# Nanobody substitutions against an MBL fold metallo-hydrolase

The target was an MBL fold metallo-hydrolase from Pseudomonadota, possibly one domain of a larger protein.

Target sequence: MTGPGTNTYLLGNEQVAVLDPGPAIPEHIEAIIAAGAGRIRWIVCTHTHPDHSPAWQAVAEATGAEVLGALPADDRFQDDTFQPTTELSHDYLLETPEFRLRALHTPGHVSNHFCFLLEEEGMLFAGDHIMKGSTVVIVPPGGDMKAYIESLQLLLDYPLQNIAPGHGEVIDDPRAEVAHLVEHRLRRERKVVAGLTQLGRAHADALVKVVYDDVDEDRHEWAKLSMAAHLIKLQQEQQARQHPDESWELEEDGAS

Starting nanobody (VHH): QVQLQESGGGLVMTGGSLRLSCAVSGRTVDDQPMAWFRQAPGKEREFVSGMLAFDDFTYSADSVKDRFTISRDKTKNTVYLQMNSLKPEDTAVYYCAALESAGELADFGDYDDLYWGQGTQVTVSS

Computed backbone of the complex, before any changes:
């Protein structure tokens, strides 16, 4: 099921898994149940944002399916109804007679995010970890840029053929897409380091103008959210520090 | 595609309150980041308050953060700006804005559509 909204995937023929059942919209729920044709056995959620998980309860009640996912660790807006029957951990394997679906913990967008690898086809169901032609929202405190980049790099350890994202179209060259996303984030982060080098000690209002000089100023208030994720990563890596007045500065000998 | 229509503006005395509404059509109100901007005569458009997609996180310009609150109502598919303790300097046309993308707020901002409503006039008299 594809379109401008969230993608819901059905896996298997005789025993069906529903991946990211989507918002609790009656027409959508009915379409899922009908498409499953009485064969739905599992509901699998990449994460618990309101566009991915909330239909889980109605589908589970109608089908008796097991519910797989992870509970959120923070209090950002999440699906408060979500109650998995199996809470996932990294490398959990859903093995059926028809397919093997491996859960990969990929925090970054949100702390409870999982991608799922359909091993027979090398298809990675990426949720909101990877989208074609755009980058995912990484906003502190729920979003974690260091974890995001590390989770992207983790995926290169797996035999990927295609990526099925939570939004948008299938990605045909997963290794190139992962490499592009990592470089895009690190390029922006290098601009943060360069901006602090140029300005010295700076507040976000001044820094964002240098770091996002390629982005219209109307968007700089939103850009500061992404910049904060980079700054926090640099702080975690002991390359930058925030002062009590909220200004930022590179650590001594932290320029790279 | 998303379409936005503001309402609720008008004339109000200093210290008064108004609630602006932004009716969202074409998309669900929580599918994209939403924001309010304002433009006073002869001035540049400035950010007022914003809200992320699928998230209760909000942020506001320092000049209004103790007085203005952005919120949304999924049932009515509407974004609100509650404006309290209004001052003459709050006089402006207020615009609802949406970033039509599930992607990065700024790193792909050059490629994402930013949609504006038509605006609603707020006038604060002394």
């Amino acid at each position: 099921m594809t379109g401008p909204g969230t993608n819901t995937y059905l896996l298997g023929n005789e025993q069906v898994a529903v991946l990211d059942p989507g918002p609790a919209i009656p027409e959508h729920i009915e379409a899922i149940i009908a498409a499953g044709a009485g064969r739905i056995r599992w509901i699998v959620c990449t994460h618990t944002h309101p566009d991915h998980s909330p239909a889980w309860q109605a589908v589970a009640e109608a089908t008796g399916a097991e519910v797989l996912g992870a509970l959120p660790a923070d209090d950002r807006f999440q699906d408060d109804t979500f109650q998995p029957t199996t809470e996932l951990s990294h490398d959990y394997l859903l093995e059926t007679p028809e397919f093997r679906l491996r859960a990969l913990h990929t925090p970054g967008h949100v702390s409870n995010h999982f991608c799922f690898l359909l091993e027979e086809e090398g298809m990675l169901f990426a949720g909101d970890h990877i989208m074609k032609g755009s980058t995912v929202v990484i906003v502190p405190p729920g979003g974690d840029m260091k974890a995001y980049i590390e989770s992207l790099q983790l995926l290169l350890d797996y035999p990927l053929q295609n990526i099925a994202p939570g939004h948008g179209e299938v990605i045909d060259d997963p290794r190139a897409e992962v490499a592009h996303l990592v470089e895009h984030r690190l390029r922006r982060e290098r601009k943060v380091v360069a901006g602090l080098t140029q300005l010295g000690r700076a507040h976000a209002d001044a820094l964002v103008k240098v770091v996002y000089d390629d982005v219209d100023e109307d968007r700089h208030e939103w850009a500061k959210l992404s910049m904060a994720a980079h700054l926090i990563k640099l702080q975690q890596e002991q390359q930058a520090r925030q002062h009590p007045d909220e200004s930022w500065e590179l650590e001594e000998d932290g320029a790279s | 595609q998303v379409q936005l229509q503001e309402s609720g503006g008008g004339l109000v005395m200093t210290g008064g309150s108004l609630r602006l509404s932004c009716a969202v059509s074409g998309r669900t109100v929580d599918d994209q980041p939403m924001a309010w901007f304002r433009q006073a005569p002869g001035k540049e458009r400035e950010f007022v308050s914003g809200m992320l997609a699928f998230d209760d996180f909000t942020y506001s310009a320092d000049s209004v953060k103790d007085r203005f609150t952005i919120s949304r109502d999924k049932t009515k598919n509407t974004v609100y700006l509650q404006m309290n303790s209004l001052k003459p300097e709050d006089t402006a046309v207020y615009y609802c804005a949406a970033l039509e993308s599930a992607g990065e707020l700024a790193d792909f901002g050059d490629y994402d559509d930013l949609y504006w409503g038509q605006g609603t006039q707020v006038t604060v008299s002394s």

The site combined target helices bearing Arg185, Arg188, Arg219 and Trp222 with loops bearing Pro50, Phe77 and Thr135. All structures and binding outcomes here were computed, not measured. Numbering runs sequentially along each chain, without an antibody scheme. Every substitution was in the nanobody, and the starting design served as the first lead.

## Trial 1: Asp56→Glu, Leu105→Val, Ala106→Asp, Phe108→Val

In CDR2, Asp56 lay against target Phe77. In CDR3, Leu105 touched target Trp222 and Leu225, Ala106 touched Tyr212 and Ala223, and Phe108 touched Ser134. My read on the predictions was a gain in affinity, and this became the current lead.

Asp106 formed a salt bridge with target Arg188, while Val105 met Trp222 and Ala223 and hydrogen-bonded through its backbone to Arg219. Glu56 and Val108 had no lasting contacts. The charge pairing plausibly helped, but no substitution was isolated.

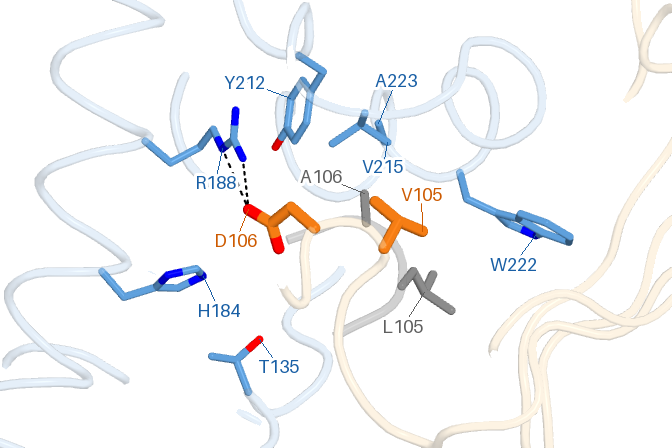
Ala106→Asp and Leu105→Val near target Arg188 and Trp222, with old side chains gray, new ones orange and target residues blue. The close-ups each come from a single predicted structure, whose polar contacts are dashed; the text follows the consensus of the predictions, so the two can differ.

## Trial 2: Tyr59→Glu

Tyr59 in CDR2 rested against target Glu221. Its replacement yielded a far looser predicted binder, and the lead stayed. No reliable pose emerged; exchanging an aromatic ring for an acid beside another acid probably cost packing and added repulsion.

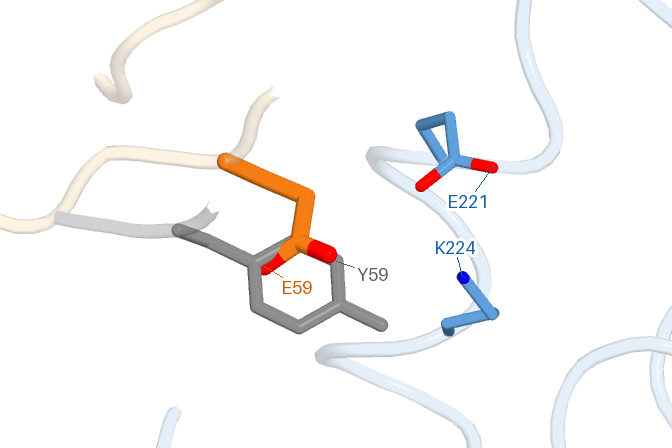
Tyr59→Glu with target Glu221 and Lys224.

## Trial 3: Asp55→Ile, Ala102→Arg, Glu104→Asp, Asp110→Asn

Asp55 in CDR2 grazed target Phe77. In CDR3, Ala102 grazed target Val137, Glu104 bonded to Thr135, Ile138, Arg185 and Ser226, and Asp110 made a backbone hydrogen bond to Arg219. The variant was predicted to bind better and became the current lead.

Ile55 packed against target His49, Pro50 and Phe77, and Arg102 reached Asp51 and His167. Asp104 kept the Thr135, Arg185 and Ser226 bonds, while Asn110 only brushed the target. Either the nonpolar packing or the arginine's salt bridge may have contributed.

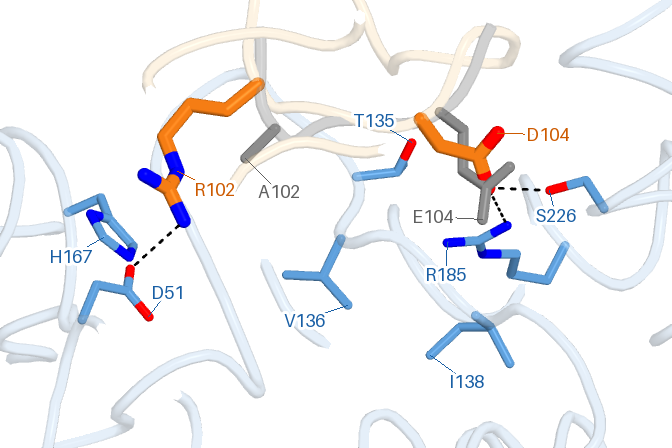
Glu104→Asp and Ala102→Arg with target Asp51, Thr135, His167, Arg185 and Ser226.

## Trial 4: Phe54→Leu

Phe54 in CDR2 leaned on target Asp51. The variant was annotated as strongly affinity-lowering in the model and was dropped. Leu54 scarcely reached target Asp51 and His167, and binder Ile55 lost target Phe77, suggesting that the ring helped seat the loop.

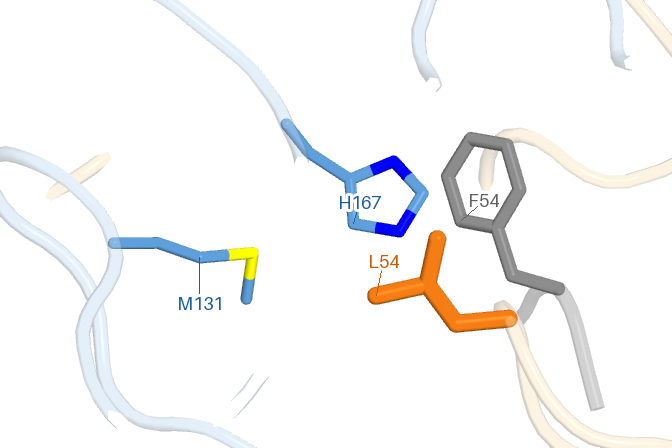
Phe54→Leu with target Met131 and His167, the old binder overlaid on the new pose.

## Trial 5: Leu99→Asp, Asp104→Asn, Val105→Ile, Leu114→Met

Within CDR3, Leu99, Val105 and Leu114 all touched target Arg219, the latter two also Trp222, while Asp104 paired with Arg185. This variant was predicted to bind less tightly than the current lead, which stood.

Asp99 gained a salt bridge to target Arg219, but Ile105 and Met114 lost that residue, and neutral Asn104 lost Arg185 and Ser226. These losses may together have outweighed the gain.

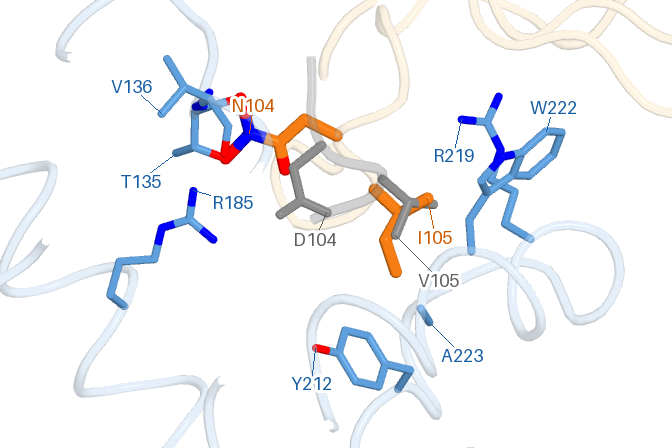
Asp104→Asn and Val105→Ile with target Thr135, Arg185, Arg219 and Trp222.

## Trial 6: Asp31→Thr

Asp31 in CDR1 had no persistent target contact. The substitution was expected to leave the complex about as strong, and was not kept. Thr31 also stayed clear, consistent with a position outside the interface.

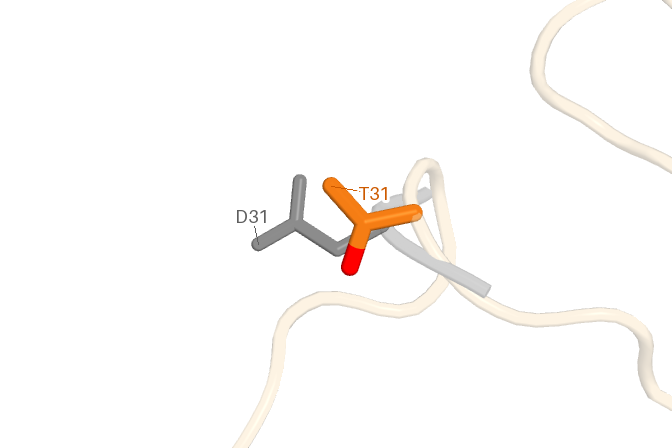
Asp31→Thr, with no target residue near enough to draw.

## Trial 7: Phe54→Lys, Tyr59→Leu, Asp106→Pro, Leu114→Val

Phe54 touched target Asp51, Tyr59 hydrogen-bonded to Trp222, Asp106 engaged His184 and Arg188, and Leu114 contacted Asp218, Arg219 and Trp222. I read the prediction as a large loss in affinity, so the lead stayed. The complex could not be modelled confidently. Aromatic rings and a salt bridge were removed together, leaving the cause unresolved.

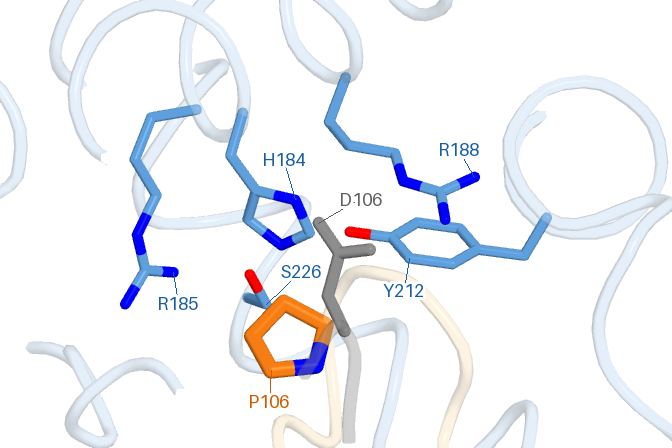
Asp106→Pro with target His184, Arg185 and Arg188.

## Trial 8: Glu56→Asp

Glu56 only skimmed target Phe77. Restoring the original aspartate gave a tighter predicted binder, which became the current lead. Asp56 packed against target Pro50, and binder Ile55 gained target Val139. The shorter side chain perhaps let CDR2 settle better.

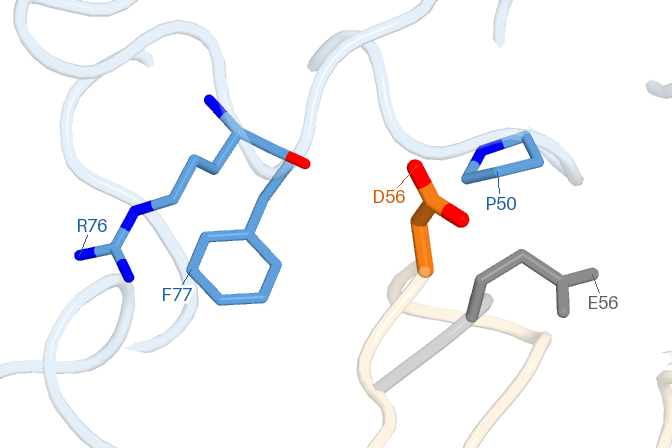
Glu56→Asp with target Pro50, Arg76 and Phe77.

## Trial 9: Gly103→Pro

Gly103 in CDR3 lightly touched target Met131, Thr135 and Val137. The proline variant bound much worse in the model and was set aside. Pro103 made no stable contact, and binder Asp107 lost target Ser134 and Thr135. Proline probably restricted a backbone shape that glycine allowed.

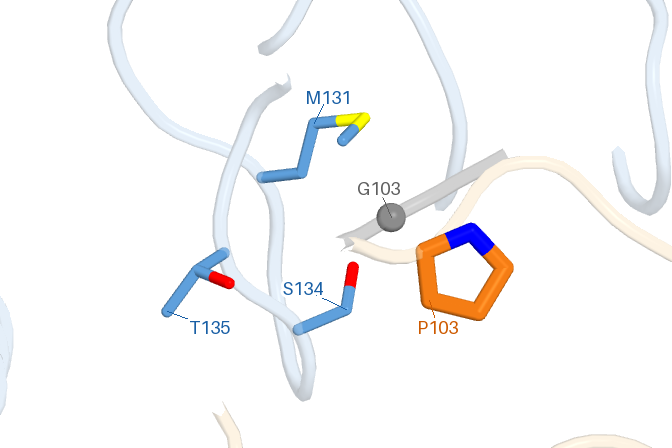
Gly103→Pro with target Met131, Ser134 and Thr135.

## Trial 10: Tyr59→Glu, Asp104→Thr, Asn110→Leu, Leu114→Phe

Tyr59 contacted target Trp222 and Leu225, Asp104 held Thr135, Arg185 and Ser226, and Leu114 touched Asp218, Arg219 and Trp222. Asn110 had no steady partner. The combination was classed as sharply lowering predicted affinity and was discarded.

Glu59 sat near like-charged target Glu221, Thr104 and Leu110 lacked stable contacts, and Phe114 retained only Arg219. Given trial 2, Glu59 might have been enough to cause the drop.

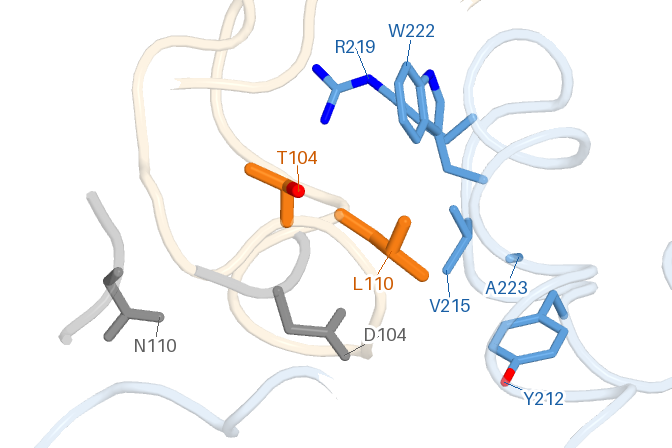
Asp104→Thr and Asn110→Leu with target Tyr212, Arg219 and Trp222, the old binder overlaid on the new pose.

## Trial 11: Arg27→Ile, Met34→Lys, Ala35→Trp, Asp106→Thr

In CDR1, Arg27 was clear of the target, Met34 grazed target Trp222 and Ala35 packed against it. Asp106 paired with target Arg188. This variant was modelled as binding far less tightly than the current lead, which remained.

The pose shifted, and Thr106 lay against target Trp222 and Leu225 instead. The CDR1 contacts changed little, though the bulk of Trp35 or the lost salt bridge could have moved the binder.

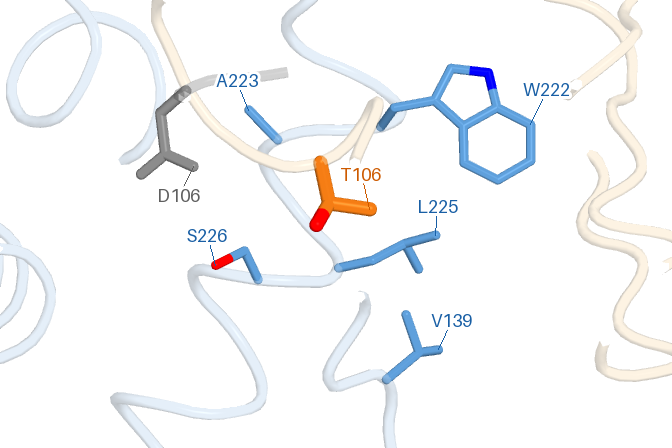
Asp106→Thr with target Trp222 and Leu225, the old binder overlaid on the new pose.

## Trial 12: Phe57→Tyr

Phe57 in CDR2 packed against target Phe77, Val139 and Leu225. Tyrosine was expected to weaken the complex and was not adopted. Tyr57 kept the first two partners but lost Leu225, suggesting that a hydroxyl suited this nonpolar patch poorly.

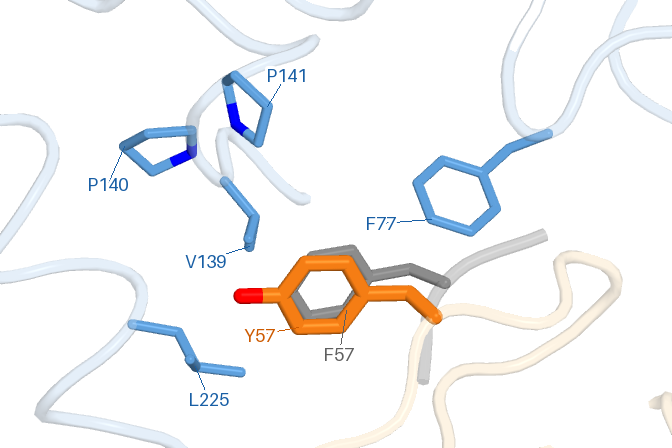
Phe57→Tyr with target Phe77, Val139 and Leu225.

## Trial 13: Phe57→Glu

The starting point was again Phe57 against target Phe77, Val139 and Leu225. My read was a large loss in predicted affinity, leaving the lead in place. Glu57 formed a salt bridge with target Arg76, which apparently could not replace the hydrophobic packing.

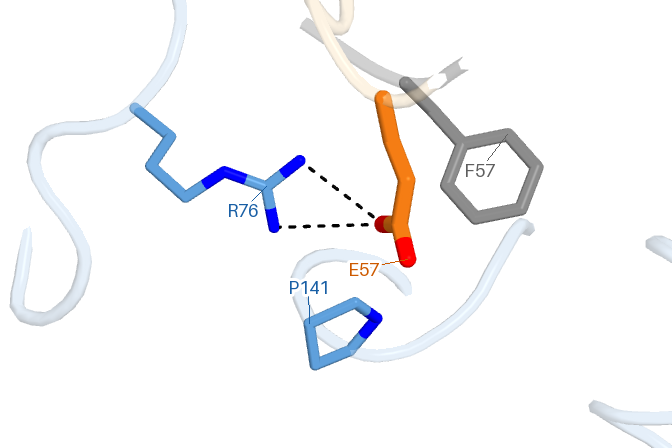
Phe57→Glu with target Arg76 and Pro141, the old binder overlaid on the new pose.

## Trial 14: Leu52→Ala

Leu52 in CDR2 just brushed target Val139 and Leu225. Alanine produced a far looser predicted binder and was not kept. Its similarly faint contacts did not explain this. Binder Phe57 lost target Phe77, so leucine may have supported the loop.

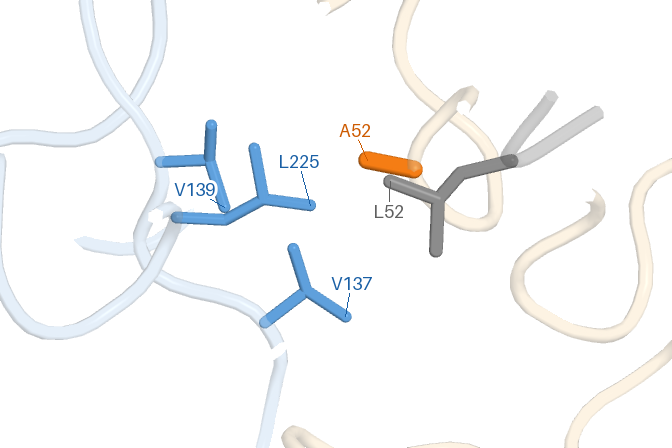
Leu52→Ala with target Val137, Val139 and Leu225.

## Trial 15: Leu114→Asp

Leu114 lay against target Asp218, Arg219 and Trp222. The variant was predicted to bind better and became the current lead. Asp114 formed a salt bridge with target Arg219, and framework Arg45 paired with target Asp218. Charge pairing seemed to outweigh the lost packing.

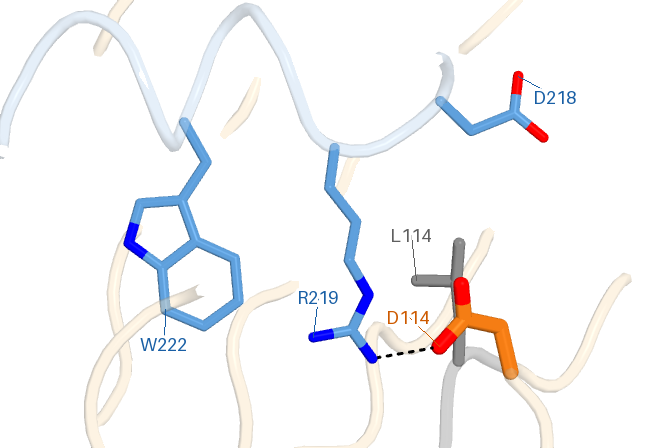
Leu114→Asp with target Asp218, Arg219 and Trp222.

## What the target wants

The trial 15 design was the best overall, with a confidently modelled interface and far better predicted binding than the start. It carried Ile55, Arg102, Asp104, Val105, Asp106, Val108, Asn110 and Asp114.

Final sequence: QVQLQESGGGLVMTGGSLRLSCAVSGRTVDDQPMAWFRQAPGKEREFVSGMLAFIDFTYSADSVKDRFTISRDKTKNTVYLQMNSLKPEDTAVYYCAALESRGDVDDVGNYDDDYWGQGTQVTVSS

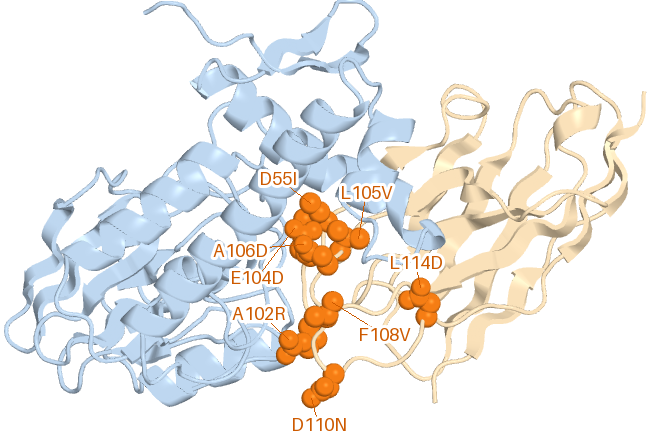
The final complex, target pale blue and binder pale orange, with side chains that differ from the start as orange spheres.

The predictions favored acids facing the target's arginines: binder Asp104 at Arg185, Asp106 at Arg188 and Asp114 at Arg219, though only the last was tested alone. They also favored nonpolar packing, with binder Leu52, Tyr59 and Val105 around target Trp222, Phe57 against Phe77, Val139 and Leu225, and Ile55 against His49 and Pro50.

Binder Phe54 and Gly103 appeared worth keeping despite little direct contact, and aspartate was preferred to glutamate at position 56. The predictions argued against an acid at 59, polar groups at 57, smaller side chains at 52 or 54, and proline at 103.